Biochemist: How do you grip a helix that mixes small greasy side chains and a methionine with polar ones, then runs into a loop carrying an aspartate and a tyrosine?

Structural biologist: That is the problem this site on a TACK-group NrdH-redoxin poses for a nanobody: covering nonpolar surface without stranding polar groups. Every structure and outcome here is computed, not measured.

Biochemist: The target sequence is: MERIKRKLRVYTTPKCIRCRQLKRWLKIKGFEFEELDLSNTEVQADLVMKDVYSTSSPILEVGKRFIMANEIFEGERLNEKVLQEALEASSR

The starting nanobody is: EVQLVESGGGVVQPGGSLRLSCVASRIILSGSNTAWYRQTPGNQRDWLATIMRSGRLLYADSVKGRFTVSRDNAKNTVYLQMNSLRPEDTALYYCRDARYDYWGQGTLVTVSS

The two are predicted to dock like this:
Amino acid sequence: MERIKRKLRVYTTPKCIRCRQLKRWLKIKGFEFEELDLSNTEVQADLVMKDVYSTSSPILEVGKRFIMANEIFEGERLNEKVLQEALEASSR
Amino acid sequence: EVQLVESGGGVVQPGGSLRLSCVASRIILSGSNTAWYRQTPGNQRDWLATIMRSGRLLYADSVKGRFTVSRDNAKNTVYLQMNSLRPEDTALYYCRDARYDYWGQGTLVTVSS
């Protein structure tokens, strides 16, 4: 297997339906990820230092790329094509 | 080469005040986000405060109300004003610009009776 393990982080808020959908999808696909609380000021400060200013959860960090809620979801459904492409591109 | 230089550290009594400076070369601090951190021996760096390009301020709970971050654009300098200092504030203090994953030597603050 020549895939490079990548660092996945999911930025969530409490009681976030969209966040649960994304986490479930990632788990079903076999991805491991770290979960970070977007309502935490230190987490927000870290994101600001990475030039990420979104207040909408979830946010998915794949390598150095950040995928925002409006990209992760198309309406109320996961945009599986966007997610799959981002995860495959990062593993190269 | 971009450099951020911290200064203004020293020895101070509990309850005292210090103002730290972060002076940048070859970049303009007002065009980015600048953050202050501190580190004690054997521990990770702790985030303290951030001044955003927009001027918006963020503070860690542990320093809110005691520390104030500000920026002087004419001097290309970000400050950390530290008031009501406590022994647990003893640490090496660093600043960082969002665009550069780079740590300077820091400036030492010792709060000791």
């Amino acid at each position: 297997m020549e895939r490079i393990k990548r660092k996945l982080r999911v930025y969530t808020t409490p009681k976030c339906i969209r966040c649960r959908q994304l986490k479930r999808w990632l788990k079903i696909k076999g991805f491991e990820f770290e979960e970070l609380d977007l309502s935490n000021t230190e987490v927000q400060a870290d994101l600001v230092m990475k030039d990420v200013y979104s207040t909408s959860s979830p946010i998915l960090e794949v390598g150095k790329r950040f995928i925002m809620a409006n990209e992760i979801f198309e309406g109320e459904r996961l945009n599986e094509k966007v997610l799959q492409e981002a995860l495959e591109a990062s593993s190269r | 080469e971009v450099q951020l230089v911290e200064s203004g550290g020293g020895v101070v009594q509990p309850g005292g005040s210090l103002r730290l400076s972060c002076v940048a070369s070859r970049i303009i601090l007002s065009g980015s986000n600048t953050a202050w951190y501190r580190q004690t021996p054997g521990n990770q760096r702790d985030w303290l405060a951030t001044i955003m390009r927009s001027g918006r301020l963020l503070y860690a709970d542990s320093v809110k109300g005691r520390f104030t971050v500000s920026r002087d654009n004419a001097k290309n300098t970000v400050y950390l004003q530290m008031n009501s200092l406590r022994p647990e504030d003893t640490a090496l203090y660093y600043c960082r610009d969002a665009r550069y994953d780079y740590w300077g030597q820091g400036t030492l603050v010792t709060v000791s009776s």

What holds them together?

Structural biologist: Numbering sequentially along each chain, the binder's framework W47 lies against target T41, E42 and A45, and its L58 against A45. Binder A35 and A98 meet target M49, while binder M52 covers target V48 and Y53. Binder N33 rests on V48 and hydrogen-bonds to its backbone and to target Y53. This design is our first reference, and all changes are on the binder.

Biochemist: Would T50→P/M52→F/D97→N make the binder better?

Structural biologist: Probably not; it looks far worse, with no reliable pose. T50 grazes target A45, V48 and M49, and D97 grazes M49. Proline may disturb the strand entering CDR2, or phenylalanine may crowd V48, but the causes can't be separated.

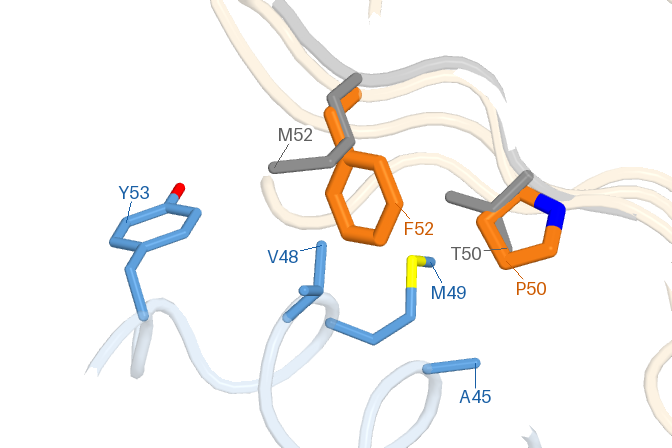
M52→F and T50→P are laid onto the reference pose near target A45, V48, M49 and Y53, with old side chains gray, new ones orange and target residues blue. Only one of the repeated predictions is pictured each time, with dashes for its possible hydrogen bonds; the discussion ignores those that don't recur across predictions.

Biochemist: Does N33→T/L58→R/Y59→F leave binding unchanged?

Structural biologist: No, predicted binding falls sharply, and no convincing complex forms. Threonine may be too short for N33's hydrogen bonds, and arginine puts a charge where L58 covers target A45. Y59 only brushes target T41.

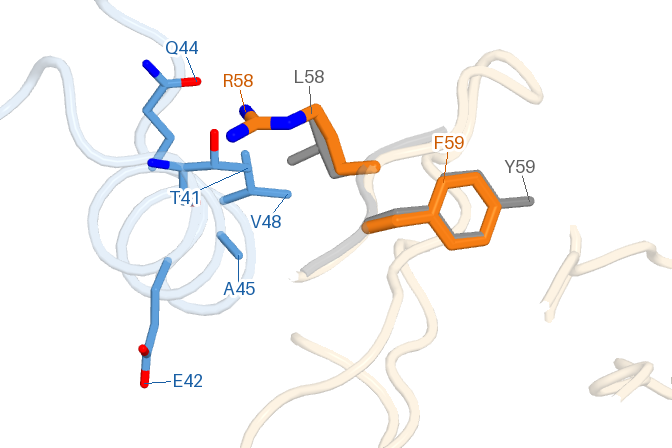
L58→R and Y59→F are laid onto the reference pose near target T41, Q44, A45 and V48.

Biochemist: Might Y59→F alone be expected to bind more poorly?

Structural biologist: No; binding should be similar. Either ring just brushes target T41, so the hydroxyl seems dispensable. That points to the other two changes in the previous variant.

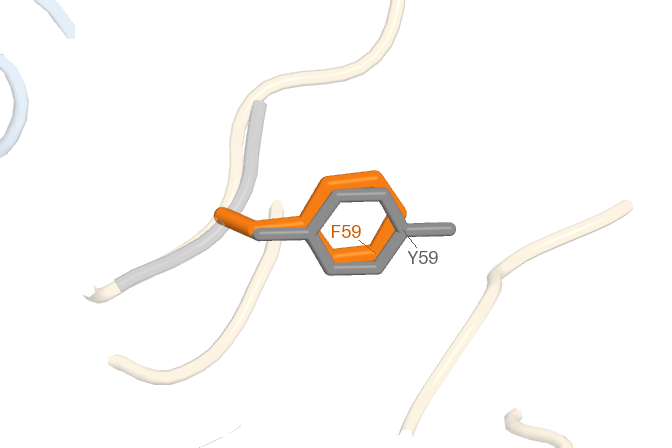
Y59→F is shown with no target residue close enough to draw.

Biochemist: Tell me what R96→Y does to affinity.

Structural biologist: It lowers predicted affinity greatly, leaving no dependable pose. R96, at the base of CDR3, hardly reaches target M49, so its contacts don't explain the loss.

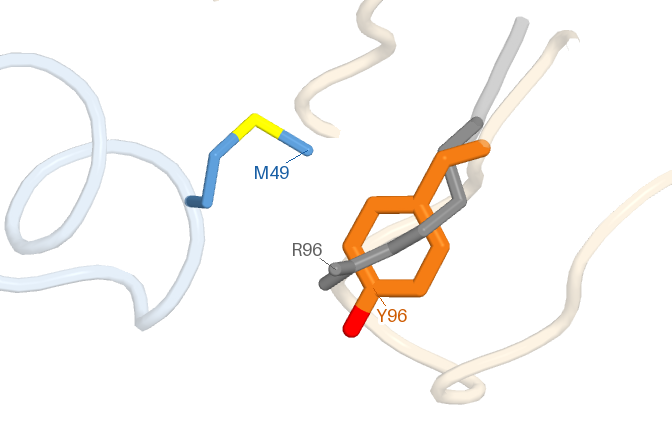
R96→Y is shown near target M49.

Biochemist: Would N33→R/R96→Y improve the binder?

Structural biologist: Probably not; it looks far worse, again without a credible pose. Arginine replaces the amide that bonds to target V48 and Y53, but R96→Y is damaging by itself, so we learn little about position 33.

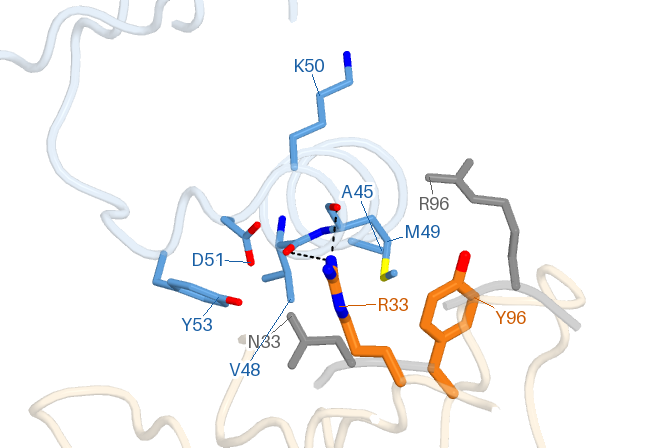
N33→R and R96→Y are shown near target V48, M49, D51 and Y53.

Biochemist: Does D97→R leave binding as it is?

Structural biologist: No, predicted binding goes up, and this becomes the reference. Position 97 still only skims target M49. However, binder R99 gains a backbone-to-backbone hydrogen bond with M49, plus packing and a salt bridge with target D51, while N33 loses its packing on V48. Removing a negative charge may let CDR3 settle nearer that aspartate.

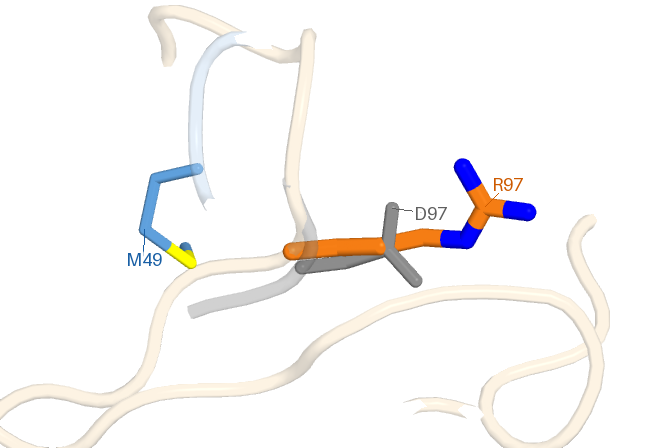
D97→R is shown near target M49.

Biochemist: Might A98→N/Y100→S be expected to bind more poorly?

Structural biologist: No; it should bind better, and both changes carry into the reference. N98 keeps alanine's packing on target M49 and adds a hydrogen bond to target D51, a natural partner for an amide. Neither residue at 100 makes a lasting contact, so N98 is the likelier contributor, though it isn't isolated.

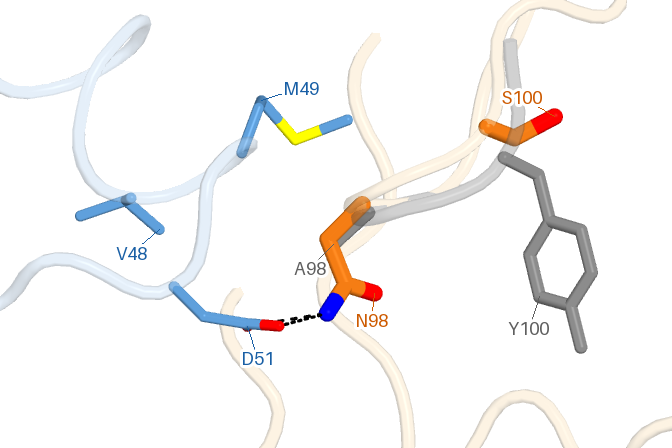
A98→N and Y100→S are shown near target V48, M49 and D51.

Biochemist: What does G31→T/Y59→F/R97→T do to affinity?

Structural biologist: It leaves predicted affinity about the same, so the reference stays. Position 31 remains off the interface, and 59 and 97 remain marginal. Binder R99 loses its backbone bond to target M49 and its packing on D51, apparently at little cost. Position 97 doesn't seem to need a positive charge.

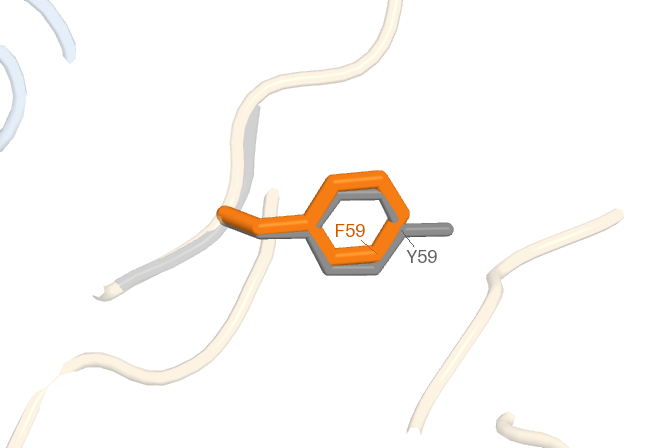
Y59→F is shown without target residues, none being near enough.

Biochemist: Would A35→S/R53→E/R99→Y make a better binder?

Structural biologist: Probably not; it looks far worse, with no trustworthy pose. Serine puts a hydroxyl where A35 meets the greasy target M49, and tyrosine cannot keep R99's salt bridge to target D51. Binder R53, which grazes target Y53, turns negative near an acidic loop. Any of these could contribute.

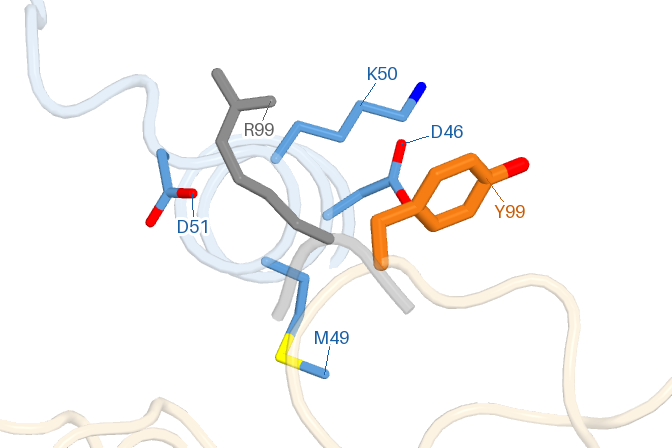
R99→Y is shown near target D46, M49, K50 and D51.

Biochemist: Is binding unchanged with L58→W/R97→K/N98→S?

Structural biologist: No, it is predicted to go down. Tryptophan shifts position 58 from target T41 and A45 to Q44, A45 and V48, while K97 skims M49 as arginine does. S98 still packs on M49 but lacks the bond to target D51. That lost bond and the bulkier ring are both plausible causes.

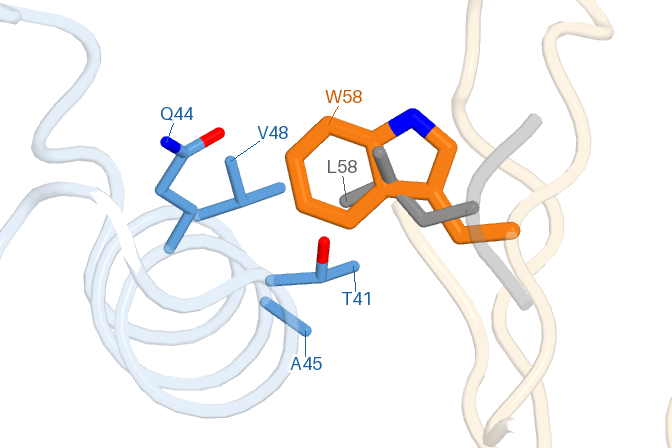
L58→W is shown near target T41, Q44, A45 and V48.

Biochemist: Might M52→S/Y59→F/R97→T be expected to bind more poorly?

Structural biologist: No; it should bind better, and it becomes the reference. Serine gives up methionine's packing on target V48 and Y53, merely grazing V48. Binder N33 now packs on target Y53 and hydrogen-bonds to D51, and binder R56 bonds to target Q44. Binder R96 loses packing on M49, and R99 loses its backbone bond to M49 and packing on D51.

Positions 59 and 97 stay peripheral, and the same two changes made little difference alongside G31→T. I therefore suspect that the smaller residue at 52 makes room for its neighbours.

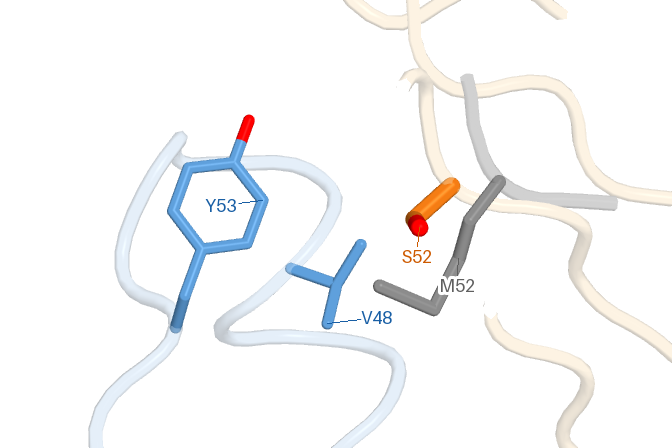
M52→S is shown near target V48 and Y53.

Biochemist: Tell me what S52→M/F59→L does to affinity.

Structural biologist: It lowers it, by prediction. Methionine regains target V48 and Y53, but N33 loses its D51 bond and Y53 packing, and R56 loses its Q44 bond. L59 brushes target T41 much as phenylalanine does. This reversal supports the crowding idea, though it involves two changes.

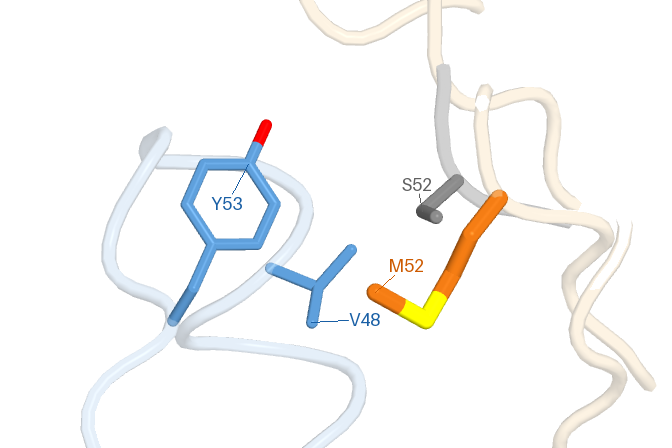
S52→M is shown near target V48 and Y53.

Biochemist: Would N98→R make the binder better?

Structural biologist: Probably not; it looks far worse. Arginine packs on target M49, K50 and D51 and trades asparagine's hydrogen bond for a salt bridge to D51, which binder R53 also forms. These gains don't explain the drop. Perhaps the long, charged side chain fits poorly beside K50 where a compact amide sits comfortably.

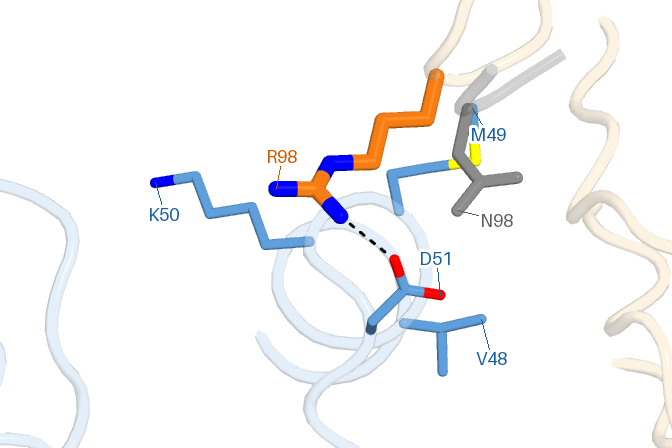
N98→R is shown near target V48, M49, K50 and D51.

Biochemist: Does R53→L leave binding unchanged?

Structural biologist: Yes, essentially unchanged in the prediction, so the reference keeps arginine. Binder R53 packs on target Y53 and hydrogen-bonds to it; leucine retains only the packing, while N98 gains a bond to the target M49 backbone. Covering the ring may be enough.

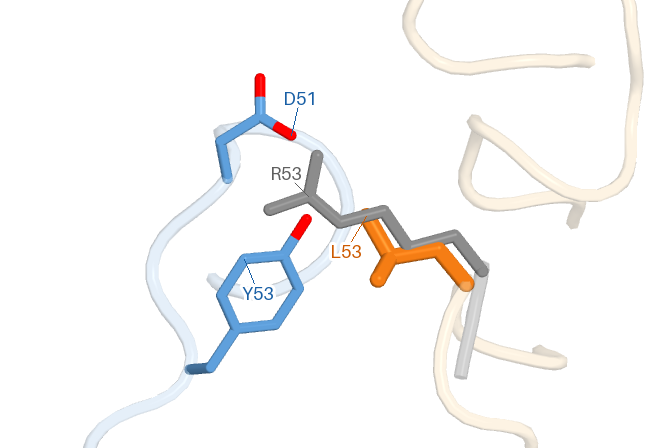
Binder R53→L is shown near target D51 and Y53.

Biochemist: Might N33→T/F59→W/R96→K be expected to bind more poorly?

Structural biologist: Yes, much poorer binding is expected. T33 packs on target V48 and M49 but loses asparagine's bonds to the V48 backbone, D51 and Y53. W59 stays marginal. K96 now packs on M49 and N98 bonds to its backbone, while A35 loses contact with it. Losing the N33 network is my leading explanation, but position 96 is sensitive too.

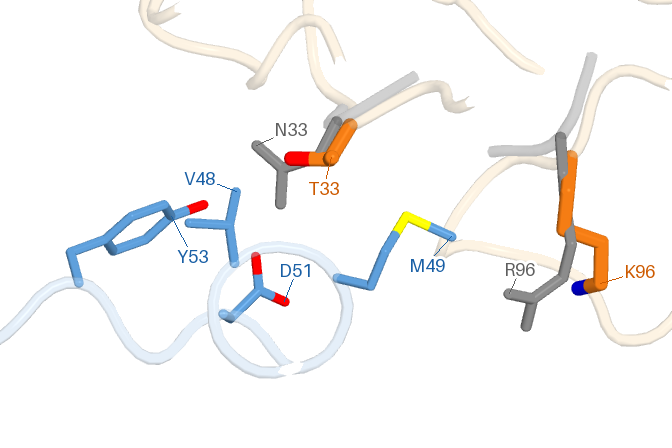
N33→T and R96→K are shown near target V48, M49, D51 and Y53.

Biochemist: And what does R53→N/F59→N/R96→W do to affinity?

Structural biologist: It lowers the predicted affinity. Binder N53 keeps both the packing and the hydrogen bond with target Y53, while 59 and 96 still only graze T41 and M49. The contacts offer no explanation, although every variant replacing R96 has fared worse.

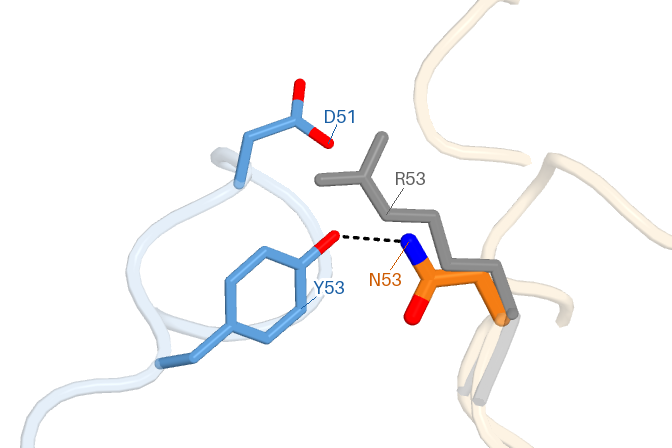
Binder R53→N is shown near target D51 and Y53.

Biochemist: Would L58→G/F59→Y improve the binder?

Structural biologist: Probably not; it looks far worse. Glycine gives up leucine's packing on target T41, Q44 and A45. Binder R56 loses its Q44 bond, N33 exchanges packing on target Y53 for M49, and binder R53 gains a salt bridge to D51. Since tyrosine and phenylalanine at 59 behaved alike earlier, the uncovered helix is the likely cause.

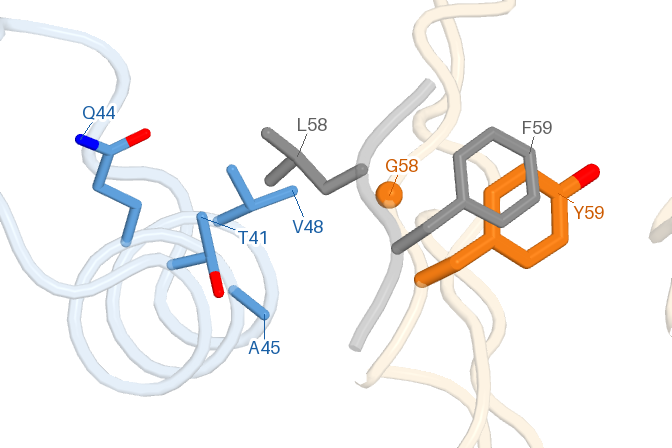
L58→G and F59→Y are shown near target T41, Q44, A45 and V48.

Biochemist: Does A35→L leave binding unchanged?

Structural biologist: No, predicted binding drops steeply, and no reliable pose remains. Alanine's methyl group sits against target M49. Leucine is also nonpolar, so the trouble is probably its size.

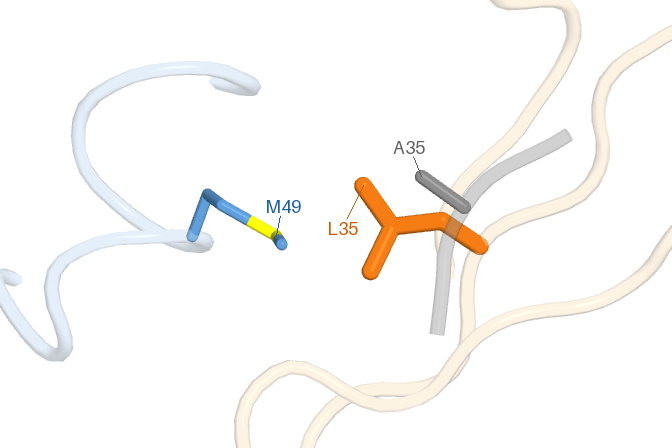
A35→L is shown near target M49.

Biochemist: Which design comes out best overall?

Structural biologist: The one carrying M52→S/Y59→F/D97→T/A98→N/Y100→S relative to the start. It is predicted to bind far better than the starting design, with moderate confidence in the modelled interface.

Its sequence is: EVQLVESGGGVVQPGGSLRLSCVASRIILSGSNTAWYRQTPGNQRDWLATISRSGRLLFADSVKGRFTVSRDNAKNTVYLQMNSLRPEDTALYYCRTNRSDYWGQGTLVTVSS

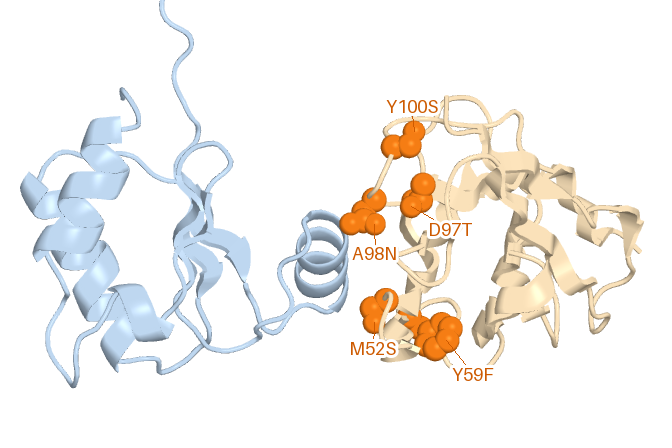
The whole final complex is shown with the target pale blue, the binder pale orange and side chains differing from the start as orange spheres.

Biochemist: So what does this target want from a binder?

Structural biologist: The predictions favor nonpolar cover on the helix and compact polar groups toward the loop. Binder L58 covers target T41, Q44 and A45 beside W47, which was never varied, and a small A35 meets M49. Asparagine at 33 links the target V48 backbone, D51 and Y53, while asparagine at 98 packs on M49 and bonds to D51. A small serine at 52 appears to leave room for N33 and for R56's bond to target Q44. Binder position 53 can cover target Y53 with arginine or leucine, and 59 accepts tyrosine or phenylalanine.

They argue against bulk at 35, methionine at 52, glycine at 58, arginine at 98 and aspartate at 97, and for keeping R96 despite its slight contact. Extra packing or another salt bridge is no guarantee here; the way neighbouring side chains fit together seems to matter more.